# An antibody Fv against a Brevibacillus glutaredoxin

An arginine stood out from a loop at this site on Brevibacillus glutaredoxin, offering a positive charge for pairing and a long stem for packing. Beside it lay a hydrophobic patch and a loop of small polar residues.

Target sequence: MANTVIIYTQTTCGPCQEEKMWLTSQQVAFEDRDIRKNDAYFQEAISLGASMTPVTLIKKEDGEDIIIHGFDKEALKEALSL

Starting Fv: VH: QVQLQESGPGLVAPSQSLSITCTVSGFSLSSSIMNWVRQPPGKGLEWLGMILNADVIFYNSALKSRLSISKDNSKSQVFLKMNSLHTDDTARYYCARLINMDLAYWGQGTTLTVSS VL: DIVLTQSPASLSASVGETVTITCRASGNIDKNLAWYQQKQGKSPQLLVYYADNLEDGVPSRFSGSGSGTQYSLKINSLQPEDFGSYYCQHMNLTRATFGGGTKLEIK

Computed backbone of the complex, before any changes:
């Protein structure tokens, strides 16, 4: 089942860049939503319970959405079955 | 053109409540994040809170027990209410619109004096 | 909550001088820091966002810098219209705070 991966970021956020580099290294496709470039993305991140970036939303086709706060490699591995 | 204008009672006695209204135009309030900031005479700026929608509101933690922020999208108005007023609440009160995580547009402010 | 410590609290300078105002955060804020100018009797105006980006229309004699916990606003070649108060401000996704301000007065 294909997962949809969305990461809420800010320009020059160090942990955001680290997560994106790691996801790329794992051949995981993702959508980058920069909260400084679109106020709708800012409001989305807030609704997910974010107080800082990154926040990763993983939409599973056959399960509940998973929300990961910060660059949490172990949580990402588990959510993405890596 | 974006406009923000605050209005309030001007003078209020201690222990009473304040209600200040920010009337906006030139943008959609329903999709906007609005903030309240105050400035005592001769002092610095103090953030009071922000409202995204009726269910998502954040407050200055030191003042949270006394503050209530709401908005009426159909009237293009944002409201600040503050209870149990002290003379230290004397200040100029501003509303401001957040754009790209910064307070890009500010009203002219309205002065509240809390005095017996 | 993040506390911003701004220094100096007041500063006297002459037209043509260069001044620097600092803002120290109580924890890493990842350049989520803005600078506002408030001229006497006026509302604050955004000068610098995300630590080092000038807002449109702001003269190039203004510059912001910093990372982590230490941030600065530099004003080169002061002009008469630059006198007033300056505030740093941090915003995360749920809270904002202002520094105590710096009043810049003509010498």
């Amino acid at each position: 089942m294909a997962n949809t991966v969305i990461i809420y970021t800010q320009t020059t956020c160090g942990p955001c860049q680290e997560e994106k580099m790691w996801l790329t290294s794992q051949q995981v496709a993702f959508e980058d939503r920069d909260i400084r470039k679109n106020d709708a993305y800012f409001q989305e991140a807030i609704s997910l319970g974010a107080s800082m970036t990154p926040v990763t939303l993983i939409k599973k086709e056959d399960g509940e959405d998973i929300i990961i706060h910060g660059f949490d490699k172990e949580a990402l591995k588990e959510a993405l079955s890596l | 053109q974006v406009q923000l204008q605050e209005s309030g009672p001007g003078l209020v006695a201690p222990s009473q409540s304040l209600s200040i209204t920010c009337t906006v135009s030139g943008f959609s309030l329903s999709s906007s994040i609005m903030n309240w900031v105050r400035q005592p005479p001769g002092k610095g700026l103090e953030w009071l809170g922000m409202i995204l929608n009726a269910d998502v509101i954040f407050y200055n933690s030191a003042l949270k027990s006394r503050l209530s922020i709401s908005k009426d999208n159909s009237k293009s108005q944002v409201f600040l209410k503050m209870n149990s007023l002290h003379t230290d609440d004397t200040a100029r009160y501003y509303c401001a619109r957040l754009i790209n995580m910064d307070l890009a547009y500010w009203g002219q402010g309205t002065t509240l004096t809390v005095s017996s | 909550d993040i506390v911003l410590t701004q220094s100096p609290a007041s500063l006297s300078a002459s037209v043509g001088e260069t001044v620097t105002i600092t803002c120290r955060a109580s924890g890493n804020i990842d350049k989520n820091l803005a600078w506002y100018q408030q001229k006497q009797g006026k509302s604050p105006q955004l000068l610098v966002y995300y630590a080092d980006n000038l807002e449109d229309g702001v003269p190039s004699r203004f510059s912001g810098s910093g990372s982590g916990t230490q941030y600065s606003l530099k004003i080169n070649s002061l002009q008469p219209e630059d006198f007033g108060s300056y505030y740093c401000q941090h915003m995360n996704l749920t809270r904002a705070t202002f520094g105590g301000g710096t009043k810049l007065e003509i010498k």

All structures and outcomes here were computed, so every statement about binding is a prediction and none is a measurement. Numbering runs sequentially along each chain. Binder residues are labelled heavy or light, and all others belong to the target.

At the start, the arginine, R36, formed a salt bridge with heavy D102 and hydrogen bonds with heavy N100 and light N32. Light L93 lay against I35, F42, A45, I46, A50 and S51, while heavy I33 met the helical F42 and Q43. Each round altered the incumbent, the best design up to that point.

## 1. Heavy 33 and light 93

Once I to V at heavy position 33 and L to Q at light position 93 were made, the predicted interaction was severely undermined. No reliable pose emerged. Both original residues had touched F42, and either shortening one or making the other polar could have spoiled that packing.

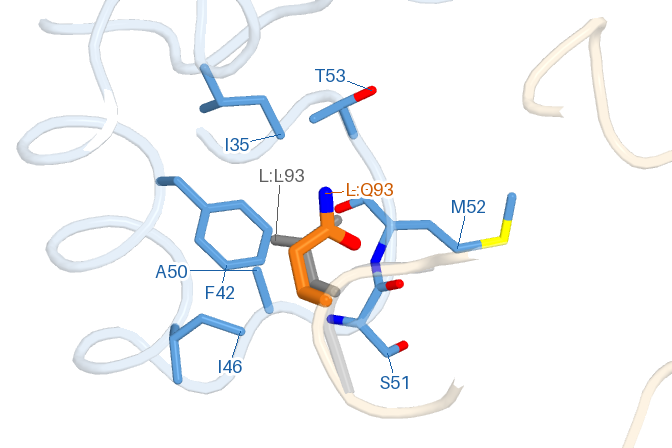
Light L to Q at position 93, laid onto the earlier pose near I35, F42 and I46, with the old side chain gray, the new one orange and target residues blue. Here and below, any dashes link polar atoms that lie close in one sampled model; the text goes by what most predictions agree on, which may be fewer bonds.

## 2. Light 93 and 94

With L to F at light position 93 and T to V at light position 94, the binder was predicted to grip about as well as the incumbent. The ring reached M52 and T53 but gave up A45, while light V94 lost the threonine's contact with S51. A gain and a loss may have cancelled.

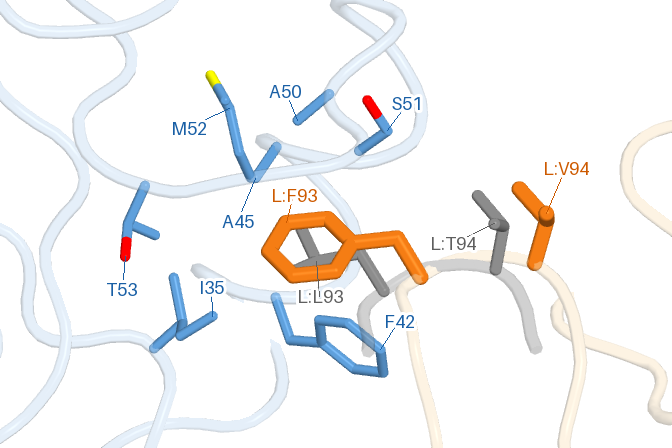
Light L to F at position 93 and T to V at position 94, with I35, F42, S51, M52 and T53.

## 3. Heavy 99

The substitution I to F at heavy position 99 left predicted binding on par with the incumbent. Both side chains only grazed D39, so the ring apparently found nothing more to pack against.

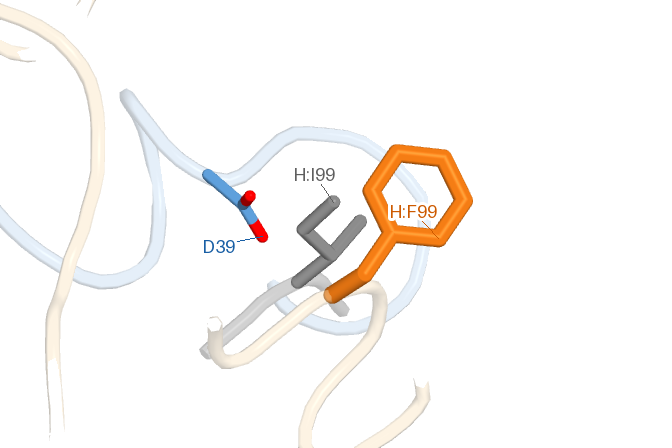
Heavy I to F at position 99, beside D39.

## 4. Light 92 and 94

Once N to W at light position 92 and T to I at light position 94 were made, the modelled interaction was preserved. The tryptophan lay against Q10 and M52 and hydrogen-bonded to the S51 backbone. However, light I94 left S51 and merely brushed I46 and A50, and heavy L98 lost F42.

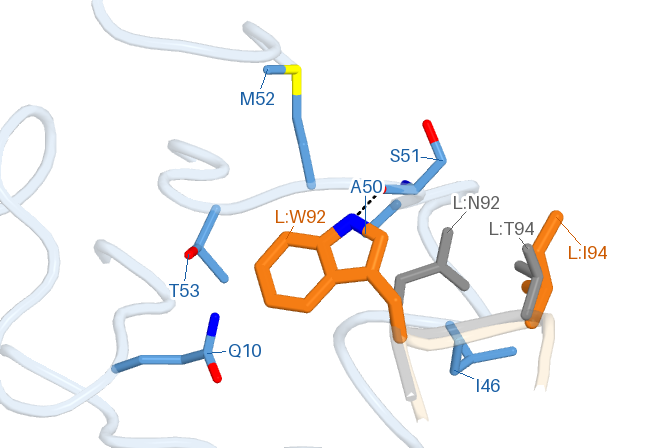
Light N to W at position 92 and T to I at position 94, with Q10, I46, A50, S51 and M52.

## 5. Heavy 33

With I to Y at heavy position 33, the predicted grip was far worse. The complex could not be modelled with confidence. Isoleucine had rested against F42 and Q43, where a rigid, hydroxyl-bearing ring was plausibly too bulky.

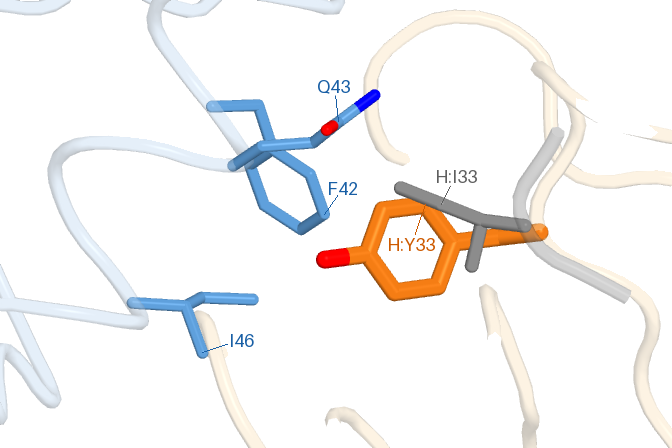
Heavy I to Y at position 33, with F42, Q43 and I46.

## 6. Light 93

The substitution L to M at light position 93 gave a binder expected to match the incumbent. Methionine kept all of leucine's partners and added M52, suggesting that one flexible hydrophobic chain served as well as another.

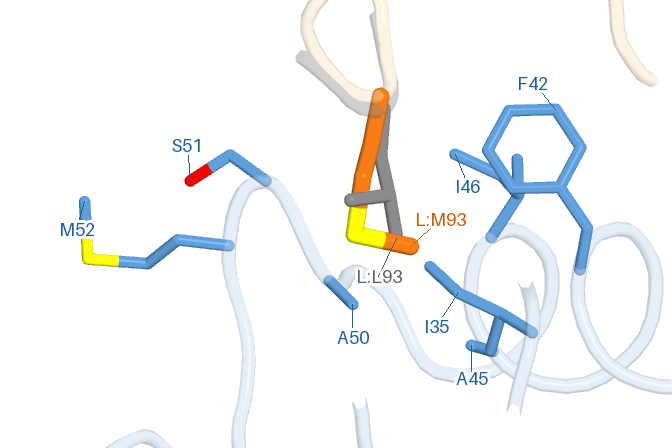
Light L to M at position 93, with I35, F42, I46 and M52.

## 7. Light 93

Once L to F at light position 93 was made alone, the predicted interaction was strengthened, and this variant became the incumbent. The ring kept I35, F42, A50 and S51, trading A45 and I46 for M52 and T53. Its broad face probably filled the patch better. Heavy M101 and light Y50 gained Q10, and light Y49 met R36, although light N32 lost its bond to that arginine. In hindsight, the valine in round 2 may have masked the benefit.

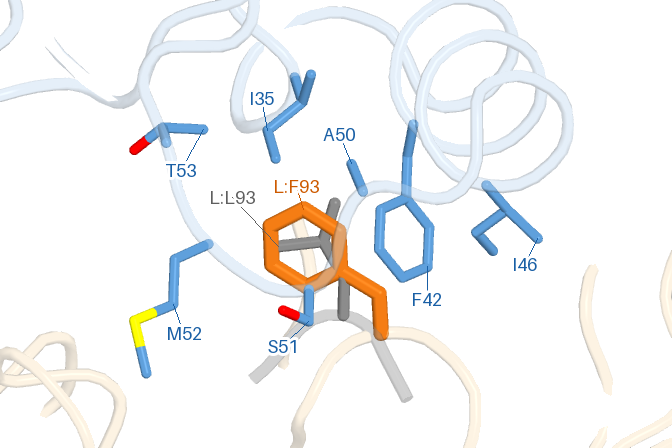
Light L to F at position 93, with I35, F42, A50, S51, M52 and T53.

## 8. Heavy 99 and light 93

With I to V at heavy position 99 and F to L at light position 93, the modelled grip was worse. Valine grazed D39 as before. Leucine regained I46 and formed a backbone hydrogen bond with S51, but lost T53. Light Y49 also left R36, and light Y50 left Q10 and C13, undoing much of the previous round's gain.

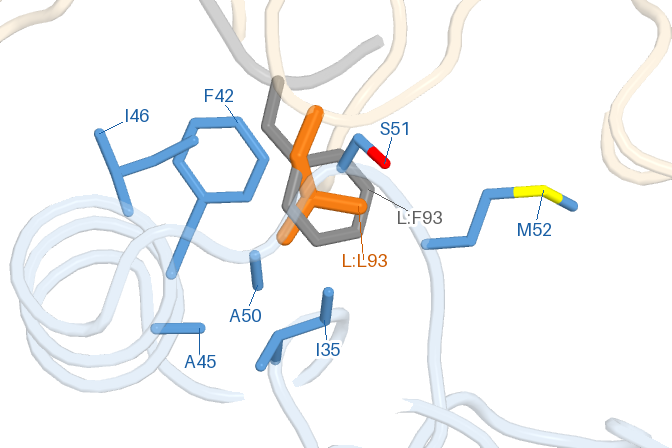
Light F to L at position 93, with I35, F42, I46 and S51.

## 9. Heavy 53

The substitution N to D at heavy position 53 made predicted binding far looser. Neither residue held a steady target contact in this comparison, so direct contacts did not explain the loss. The new charge may have disturbed the pose, since heavy M101 lost Q10 and light Y49 lost R36, though other contacts formed.

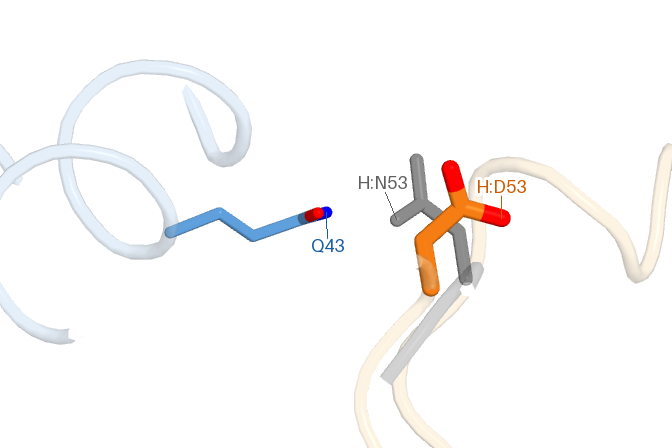
Heavy N to D at position 53, near Q43.

## 10. Heavy 30 and light 49

Once S to A at heavy position 30 and Y to W at light position 49 were made, the computed interaction was strengthened, and both were carried forward. Heavy position 30 stayed clear of the target. Light W49, a framework residue, kept R36 and extended to T11, while light T94 gained I46. A broad indole suits an arginine's flat, charged end, but its contribution was not isolated.

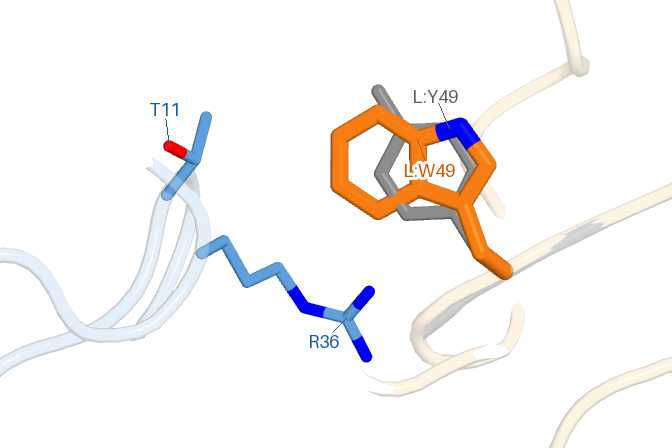
Light Y to W at position 49, with T11 and R36.

## 11. Heavy 102 and light 52

With D to S at heavy position 102 and D to E at light position 52, the binder was predicted to grip far worse. The salt bridge to R36 vanished, and heavy N100 and light W49 stopped packing against the arginine. Light position 52 had no lasting contact in either form, making the lost charge pair the likelier cause.

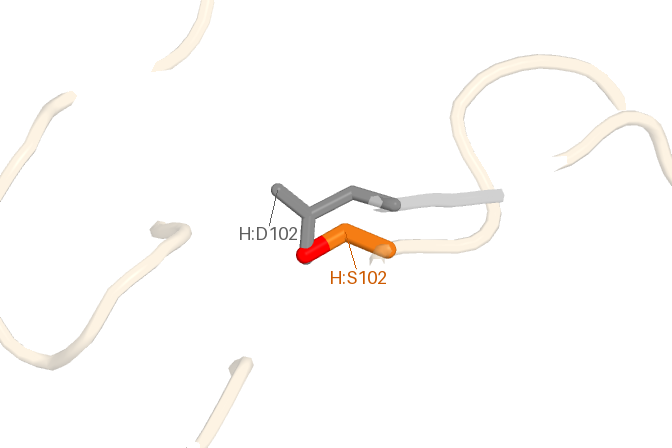
Heavy D to S at position 102, with the old binder laid onto the new pose and no target residue close enough to draw.

## 12. Light 32 and 93

The substitutions N to T at light position 32 and F to Y at light position 93 gave much looser predicted binding. No dependable pose remained. Light N32 had by then been hydrogen-bonded to Q10, which a shorter threonine might not reach, and tyrosine may have pushed a hydroxyl into the hydrophobic patch. Either could have been responsible.

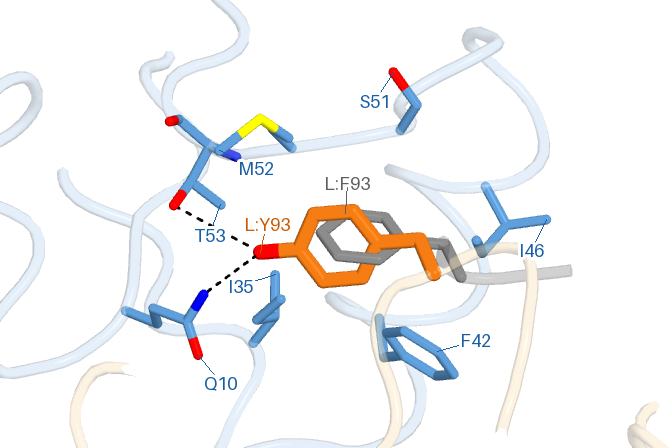
Light F to Y at position 93, with Q10, I35, F42, M52 and T53.

## 13. Heavy 99 and light 93

Once I to V at heavy position 99 and F to L at light position 93 were made in the newer incumbent, the predicted interaction was badly undermined. Valine still only skimmed D39, and leucine again exchanged T53 for I46. Light W49 lost R36, light Y50 lost C13 and light N53 lost its hydrogen bond to T12. New contacts with R36 and Q43 evidently did not compensate.

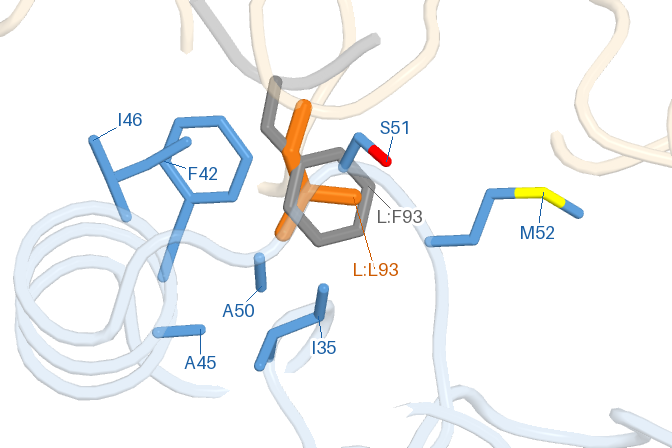
Light F to L at position 93, with I35, F42, I46 and M52.

## 14. Heavy 53

With N to S at heavy position 53, the modelled grip was about the same. In this comparison both residues hydrogen-bonded to Q43, through backbone and side chain. Set beside round 9, this suggested that the position accepted a neutral polar group but not a negative one.

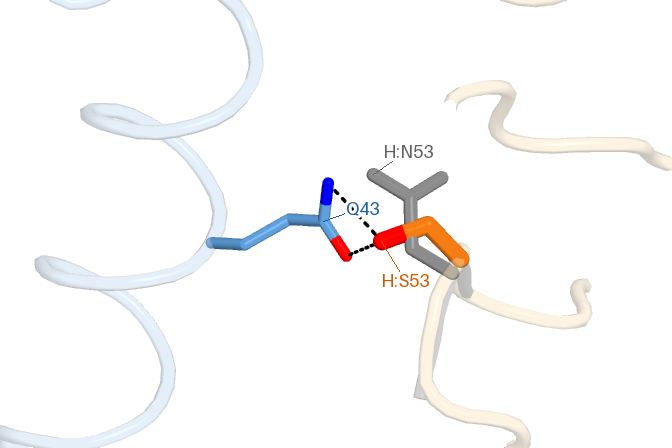
Heavy N to S at position 53, beside Q43.

## 15. Heavy 99

The substitution I to V at heavy position 99, made alone, left expected binding level with the incumbent. The faint touch on D39 persisted. This pointed to the loss of light F93 as the cause of the decline in round 13, and probably in round 8.

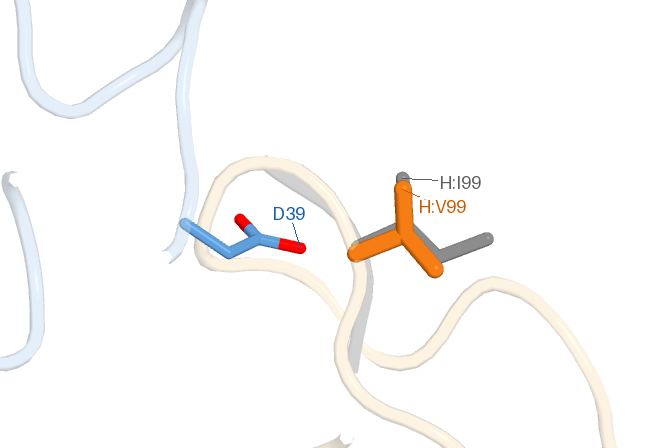
Heavy I to V at position 99, beside D39.

## 16. Light 92 and 93

Once N to T at light position 92 and F to L at light position 93 were made, the computed interaction was greatly weakened. Threonine brushed F42 instead of A50 and S51, and leucine gained A45 and I46 but lost T53. Light Y50 made new bonds to T11 and T12, yet light W49 again left R36, light N32 released Q10 and heavy L98 lost F42.

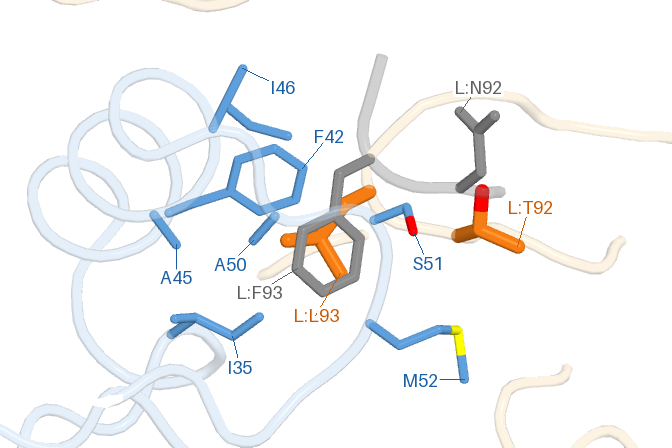
Light F to L at position 93 and N to T at position 92, with I35, F42, A45, I46 and S51.

## 17. Heavy 33 and light 93

With I to M at heavy position 33 and F to L at light position 93, the predicted grip was worse. Methionine kept F42 and Q43 and added D39. Leucine once more lacked T53, and the light chain lost the same contacts with R36, C13 and T12 as in round 13. The methionine's own effect could not be separated.

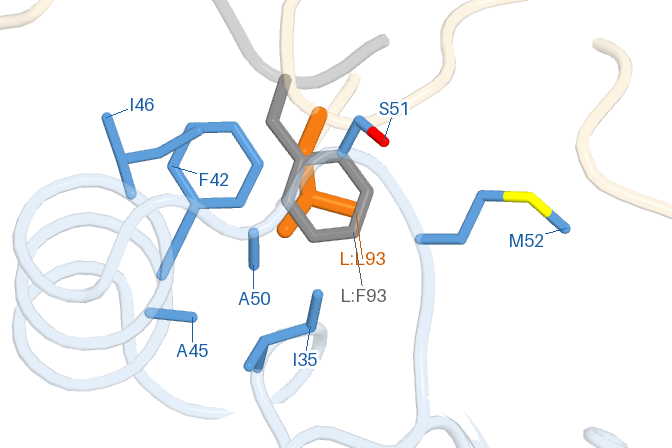
Light F to L at position 93, with I35, F42, I46 and M52.

## 18. Heavy 100 and light 30

The substitutions N to H at heavy position 100 and D to Y at light position 30 gave tighter predicted binding and a new incumbent. Histidine kept the packing and hydrogen bonds with R36, though the backbone bond to D39 disappeared. Tyrosine met M52 as aspartate had, and a ring plausibly suited that nonpolar partner better than a carboxylate. Heavy I33 lost Q43 and heavy L98 lost F42, so the contacts alone did not account for the gain, and neither substitution could claim it.

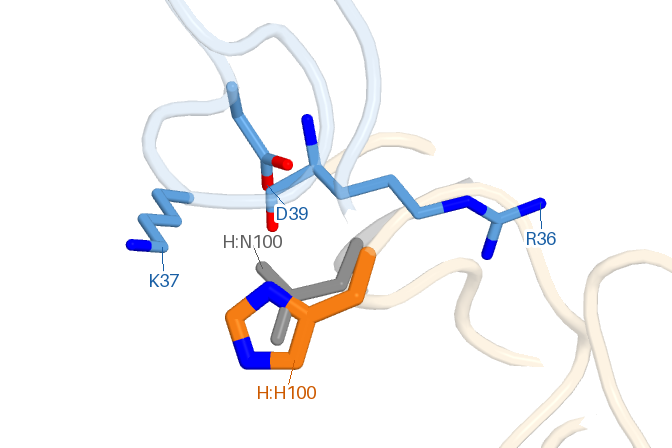
Heavy N to H at position 100, with R36, K37 and D39.

## What the target asked of a binder

The round 18 design was the best overall, with a confidently modelled interface and far stronger predicted binding than the start. It carried heavy A30 and H100, and light Y30, W49 and F93.

Final Fv: VH: QVQLQESGPGLVAPSQSLSITCTVSGFSLASSIMNWVRQPPGKGLEWLGMILNADVIFYNSALKSRLSISKDNSKSQVFLKMNSLHTDDTARYYCARLIHMDLAYWGQGTTLTVSS VL: DIVLTQSPASLSASVGETVTITCRASGNIYKNLAWYQQKQGKSPQLLVWYADNLEDGVPSRFSGSGSGTQYSLKINSLQPEDFGSYYCQHMNFTRATFGGGTKLEIK

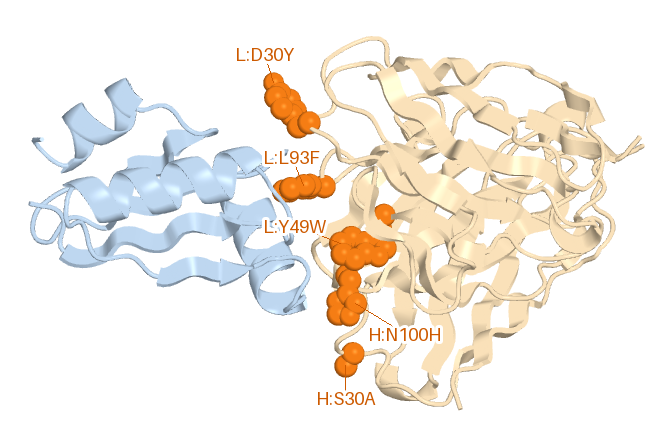
The whole final complex, with the target pale blue, the binder pale orange and side chains that differ from the start as orange spheres.

The predictions favored two anchors. One was phenylalanine at light position 93, spanning the patch from I35 and F42 to M52 and T53. The other was a cluster around R36, with a negative charge at heavy position 102 and packing from heavy H100, heavy M101 and light W49. Around these, the favored design kept an aliphatic heavy I33 on F42, an aromatic light Y30 on M52, light Y50 against the loop from Q10 to C13, and hydrogen bonds from light N32 to Q10 and light N53 to T12.

Heavy position 99 tolerated smaller and larger hydrophobic residues, and heavy position 53 accepted asparagine or serine. The predictions argued against tyrosine at heavy position 33, aspartate at heavy position 53 and a return to leucine at light position 93. On the weaker evidence of paired substitutions, they also disfavored polar groups at light position 93 and removal of the charge facing R36.